The starting design was a 113-residue nanobody (VHH) modelled against barstar from Kribbella, where it sat across the end of a helix and the neighbouring loops. All structures and outcomes here came from computational prediction, and none was measured in an assay.

Target sequence: MSFLNLPPDWSESPLSDTTLAADVVDLCVSAGDRRLGLFKAIFCDQEDRFRGGVDISLRDRHGQLHLTDCRTVLEPLVAALSDHPDLGVLLALGRPGPESWPAVDNQWAELSADICNEAGVRLLAFYVASADHIRRVEAPVNV

Starting design: QVQLVESGGGLVQPGRSLRLSCAASGYVSDRLRMAWYRQAPGKQRELVASITGSGSTNYADSVKGRFTISRDNGKNTVYLQMNSLKPEDTAVYYCNVNFYAYWGQGTQVTVSS

Computed backbone of the complex, before any changes:
Amino acid sequence: MSFLNLPPDWSESPLSDTTLAADVVDLCVSAGDRRLGLFKAIFCDQEDRFRGGVDISLRDRHGQLHLTDCRTVLEPLVAALSDHPDLGVLLALGRPGPESWPAVDNQWAELSADICNEAGVRLLAFYVASADHIRRVEAPVNV
Amino acid sequence: QVQLVESGGGLVQPGRSLRLSCAASGYVSDRLRMAWYRQAPGKQRELVASITGSGSTNYADSVKGRFTISRDNGKNTVYLQMNSLKPEDTAVYYCNVNFYAYWGQGTQVTVSS
């Protein structure tokens, strides 16, 4: 997948298209972001069209991914989204390490889902951007 | 891959009731937010009602007191009970589940004399 394949009017297309969503994550999370750590929230409207994003740098952790950072970032975000019930969010974790790292990726996705679900925020998907790969994390299951 | 299938729509007279159902074809965590949206011709899709995994509900102002969202514990099913239907409720109704970013065909509700 590659953001280089995005057409000029891609923001008019819905992020529910998983190929588009992956290419948009590839665009929004640079190689540097993946090396240093970034948690990205991408906002969409009621037709799932891109409406902006917020970057939260994780670089102060020296490449370490702490689950408490997920909560610290998301709680203010979902509180702010309570004033915008027409918006949804797509989340992306830019990180170093392997393409699949279930111990990190699943924990971040599960906590993100719990926070969004408790706040009544529509969450489209959770992506991981590693050095050469964009991966959609599977929806959490009951435990 | 999970598919969501809406049913229960139809043509009804104003003041009548309908109950919509949304069944998931695969496993969906009971912790995920589920919701009903609707789209009338020429309008944007709008949130009608949502229910969190903990059972907290939210409603559009236009439907408060008339519509009730519920979910069946242990099933992948969400319902929308629509009472006191008005012509303004005419739309295609869609269900949505967090983490599943797609929209099905929906179910048509038409409220007309």

Numbering is sequential along each chain and follows no antibody scheme. In the binder's CDR3, N98 hydrogen-bonded to target N117 and the backbone of V121 and L123, while F99 lay against a largely hydrophobic patch. In CDR1, R33 held target N117, G120 and R122, R31 formed a salt bridge with target D114, and Y27, S29 and L32 rested on the target's C-terminal tail. CDR2 met target N117 through T52. The framework also took part, with R45 paired to target E47 and W103 hydrogen-bonded to target D48. Each mutant was made from, and compared with, the best design so far, called the template.

## Mutant 1: T52S

T52S in CDR2 sent computed binding sharply down. T52 had rested against target N117, and with serine the binder could no longer be placed reliably. Serine keeps the hydroxyl but lacks the methyl group, which may have steadied this contact or the loop. The starting design remained the template.

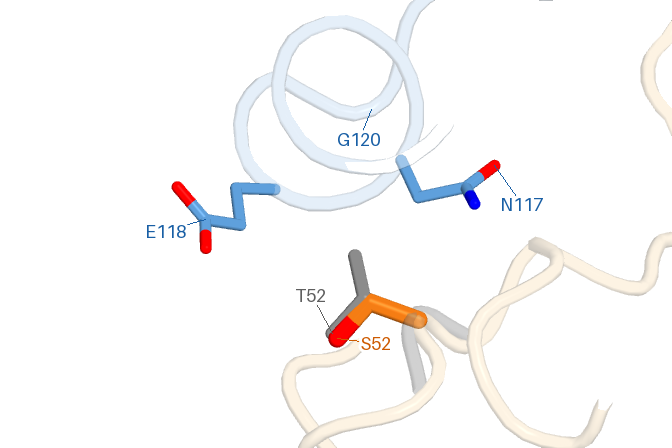
T52S beside target N117, E118 and G120, with the old side chain in gray, the new one in orange and target residues in blue. Dashes in these pictures mark polar contacts in a single prediction; the text follows the consensus of the predictions, so the two can differ.

## Mutant 2: Y27S and T52S

With Y27S in CDR1 and T52S together, computed binding again fell far below the template. Y27 had lain against target V141 and N142 and hydrogen-bonded to N142, contacts a serine would struggle to reach. No dependable binding mode emerged, but T52S alone had done the same, so the cost of Y27S could not be separated.

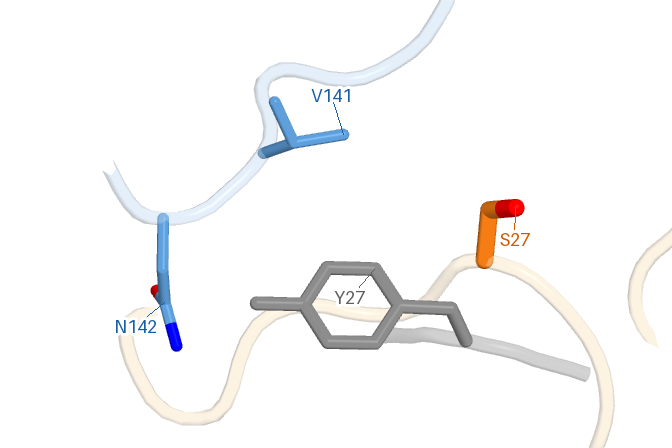
Y27S with target V141 and N142.

## Mutant 3: F99V

F99V in CDR3 lowered computed binding. F99 had contacted target A113, L123, F126 and E138 through P140, with backbone hydrogen bonds involving L123 and R136. The mutant's position on the target was uncertain. Valine branches close to the main chain and may have disfavoured the loop shape needed for those bonds.

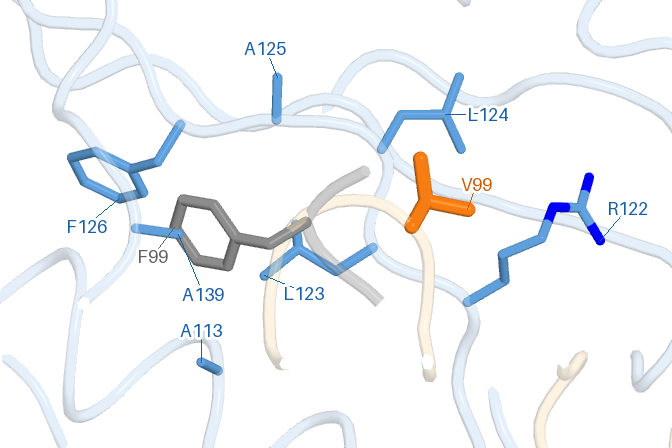
F99V among target residues including A113, L123, F126 and A139.

## Mutant 4: T52H

Computed binding dropped steeply with T52H. The threonine against target N117 gave way to a larger ring, and the prediction settled on no clear complex. Histidine may have been too bulky to fit against the end of the target helix.

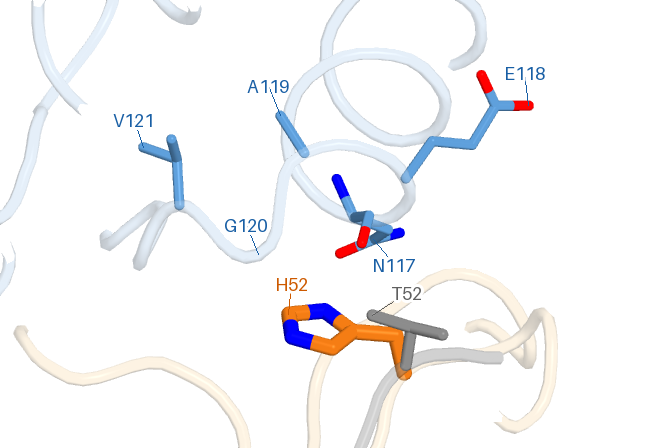
T52H next to target N117 through V121.

## Mutant 5: M34K and F99G

M34K in CDR1 combined with F99G raised computed binding, and this mutant became the template. G99 gave up the ring's packing but kept the backbone-to-backbone hydrogen bond with target L123. Binder position 34 had no stable target contact before or after. Elsewhere, binder R33 gained contact with target V121, and R31 lost a backbone hydrogen bond with target N117.

The aromatic ring was therefore dispensable, at least alongside K34. Glycine may have let CDR3 relax in a way valine did not, although neither mutation was tested alone.

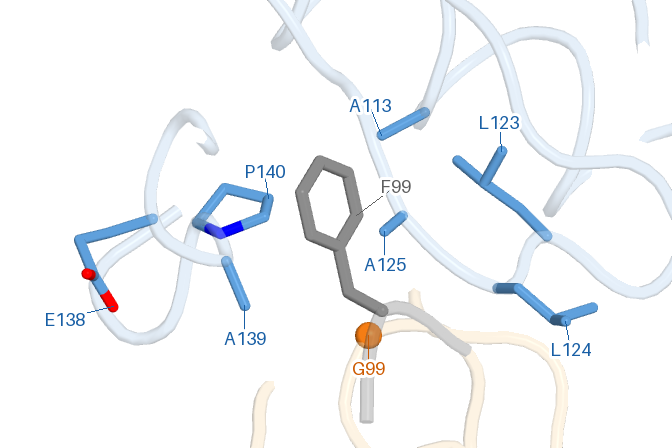
F99G with target A113, L123 through A125, and E138 through P140.

## Mutant 6: S29F

S29F in CDR1 caused a large fall in computed binding. In the template, S29 hydrogen-bonded to the backbone of V143, the target's last residue. Phenylalanine has no hydroxyl for that bond and needs much more room, either of which could explain why the mutant had no reliable placement.

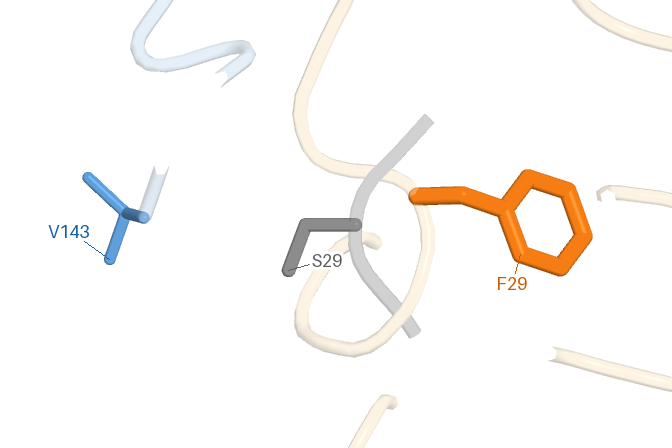
S29F beside target V143.

## Mutant 7: S29G and S54Y

Pairing S29G with S54Y in CDR2 took computed binding far down. S29 had bonded to the backbone of target V143, and S54 had made hydrogen bonds with target E118. Glycine removed one hydroxyl, while tyrosine moved the other to the end of a bulky ring. The complex became poorly defined, and either mutation could have been responsible.

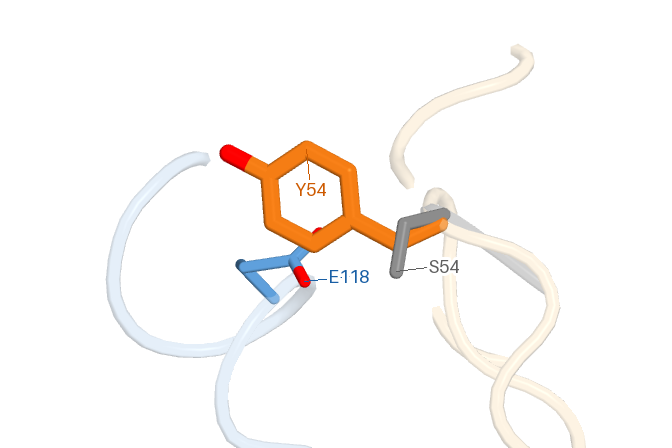
S54Y beside target E118.

## Mutant 8: R31S

After R31S in CDR1, computed binding was much lower. R31 had formed the salt bridge with target D114, which a short, neutral serine cannot make, and no convincing arrangement was predicted. The missing charge pair may have contributed, as may a broader role for arginine in this loop.

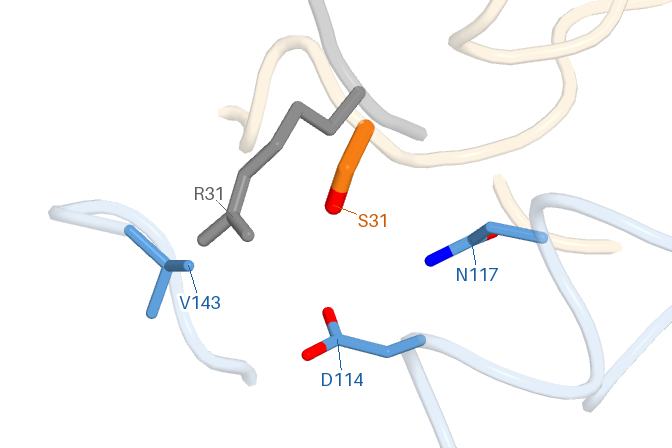
R31S with target D114, N117 and V143.

## Mutant 9: S56R and Y102T

S56R in CDR2 and Y102T in CDR3 moved computed binding up, and both were carried forward. S56 had made no lasting target contact, whereas R56 reached the backbone of target E118 with a hydrogen bond. Y102 had grazed target S16 and T18, and T102 grazed only S16. Binder L32 lost its packing against target N117, and R45 lost a backbone hydrogen bond with target E47.

Arginine suits the exposed carbonyls at the end of a helix, making the new bond a plausible contributor, but its effect was not separated from that of Y102T.

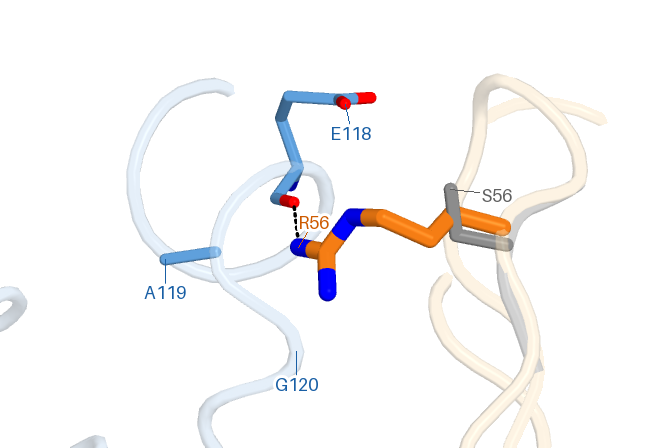
S56R near target E118, A119 and G120.

## Mutant 10: T52S

T52S, made this time on the updated template, increased computed binding and was kept. T52 had pressed against target E118, while S52 only brushed N117 through G120. The framework gained contacts: Q44 against target E47, L47 against target P85, and a backbone hydrogen bond from R45 to target E47 in place of one to Q46. Binder R31 lost its salt bridge with target D114, and S54 lost a hydrogen bond to target E118.

The same mutation had been very costly in the starting design. With the intervening mutations in place, a smaller side chain may have allowed the binder to settle differently and bring its framework closer.

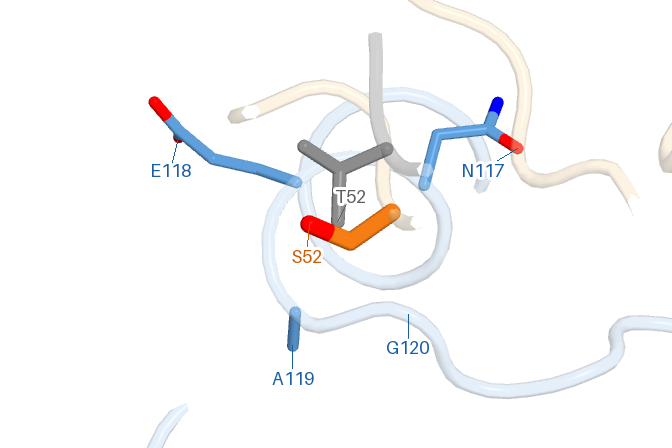
T52S alongside target N117 through G120.

## Mutant 11: Y27K and G53D

Y27K with G53D in CDR2 brought computed binding down, so neither was kept. Y27 had only skimmed target V141, whereas K27 lay against V143. D53 retained glycine's backbone hydrogen bond with target N117 and added packing against N117 and E118, and binder S29 gained contact with target N142. These added contacts did not explain the decline. One possibility was repulsion between the new aspartate and target E118.

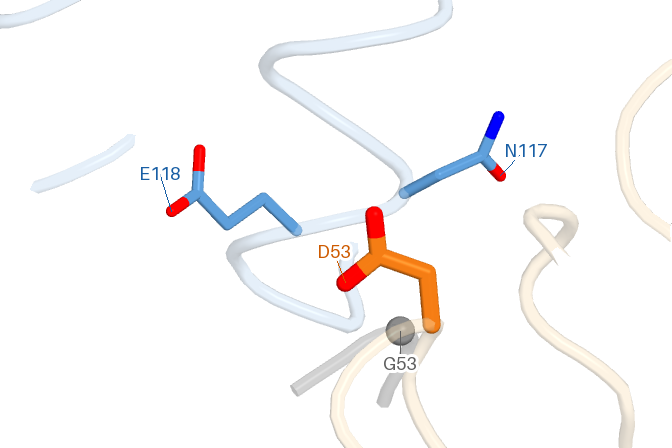
G53D with target N117 and E118.

## Mutant 12: S52A

With S52A, computed binding went up, giving a new template. Alanine made the same light contact with target N117 through G120 as serine had. Binder S54 gained a backbone-to-backbone hydrogen bond with target E118, while R56 lost its bond to that residue's backbone and N96 lost one to target R122. The hydroxyl at position 52 was evidently unnecessary here, and removing it may have let the CDR2 backbone fit more closely to the helix.

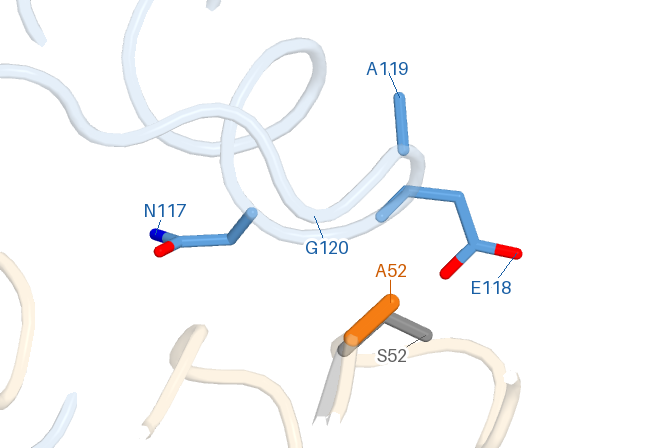
S52A alongside target N117 through G120.

## Mutant 13: R31Y

R31Y cut computed binding heavily and left the binder without a well-defined position. In this template R31 had only glancing contact with target N117 and E118, so direct contacts did not account for so large a loss. Its positive charge may have mattered at longer range, near the acidic target residues D114 and E118.

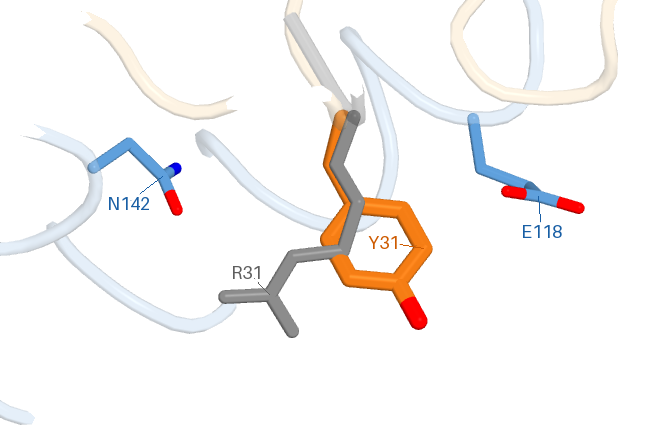
R31Y with target E118 and N142.

## Mutant 14: R31I

For R31I, computed binding also went far down. A branched hydrophobic side chain replaced the arginine that had skimmed target N117 and E118, and no trustworthy complex resulted. Small polar, aromatic and aliphatic replacements had now all fared badly, suggesting a need for arginine's charge or its long, flexible reach.

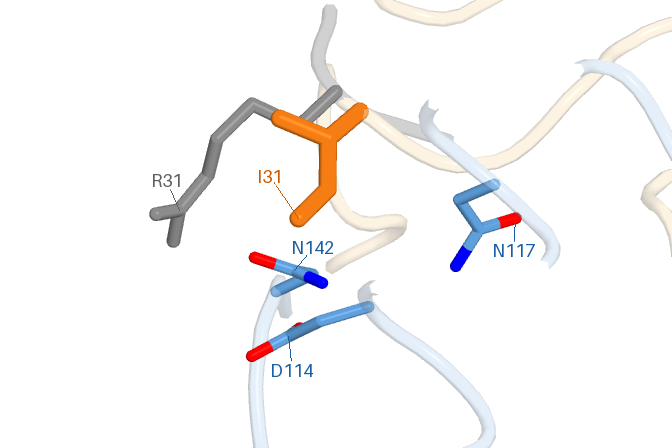
R31I with target D114, N117 and N142.

## Mutant 15: R56S

The reversion R56S reduced computed binding, and arginine was retained. R56 had lightly touched target S82, while S56 made no persistent contact, and binder R45 lost its packing against target E47. This single mutation showed that arginine helped the prediction even without its earlier bond to target E118, perhaps through general attraction to an acidic surface.

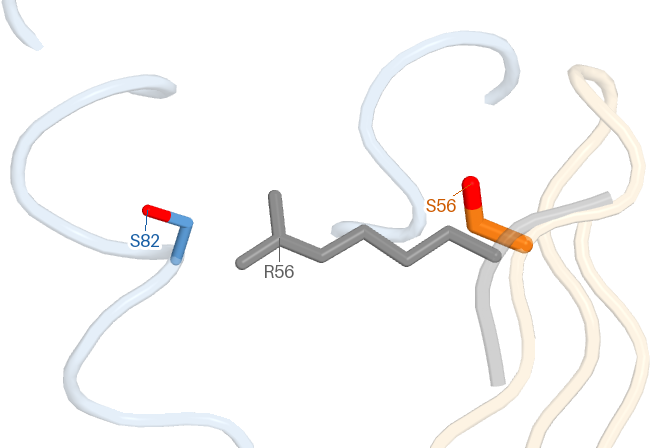
R56S near target S82.

## The resulting design

The best design was mutant 12, which carried M34K, T52A, S56R, F99G and Y102T. Its computed binding was far above that of the starting design, and its interface was predicted with confidence.

Final design: QVQLVESGGGLVQPGRSLRLSCAASGYVSDRLRKAWYRQAPGKQRELVASIAGSGRTNYADSVKGRFTISRDNGKNTVYLQMNSLKPEDTAVYYCNVNGYATWGQGTQVTVSS

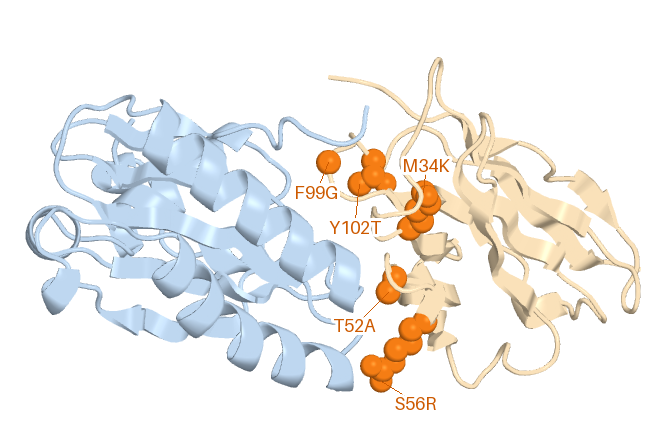
The whole final complex, with the target in pale blue, the binder in pale orange and the side chains that differ from the start as orange spheres.

The predictions favored an interface centred on target N117 through L123 and rich in backbone hydrogen bonds. Binder N98 bonded to target N117, V121 and L123, R33 to N117 and G120, G53 to N117, and S54 to E118, while L32 rested against N117. Around this core, binder Q44, R45 and L47 met target Q46 and E47, L47 and N58 lay against target P85, and W103 engaged target D48 and R122. Most of these positions were never mutated, so the case for their side chains rested on modelled contacts alone.

Among the binder positions varied, the predictions favored arginine at 31 and 56, despite sparse direct contact, and small residues where the loops approached the target: alanine at 52, glycine at 53, serine at 29 and 54, and glycine at 99, tested only together with K34. They disfavored the neutral replacements tried for R31, phenylalanine at 29, histidine at 52 and valine at 99. Aspartate at 53, tyrosine at 54 and replacements of Y27 were also suspect, though each appeared only in a double mutant. Shrinking position 52 was favored only after other mutations were in place, so that preference depended on the rest of the binder.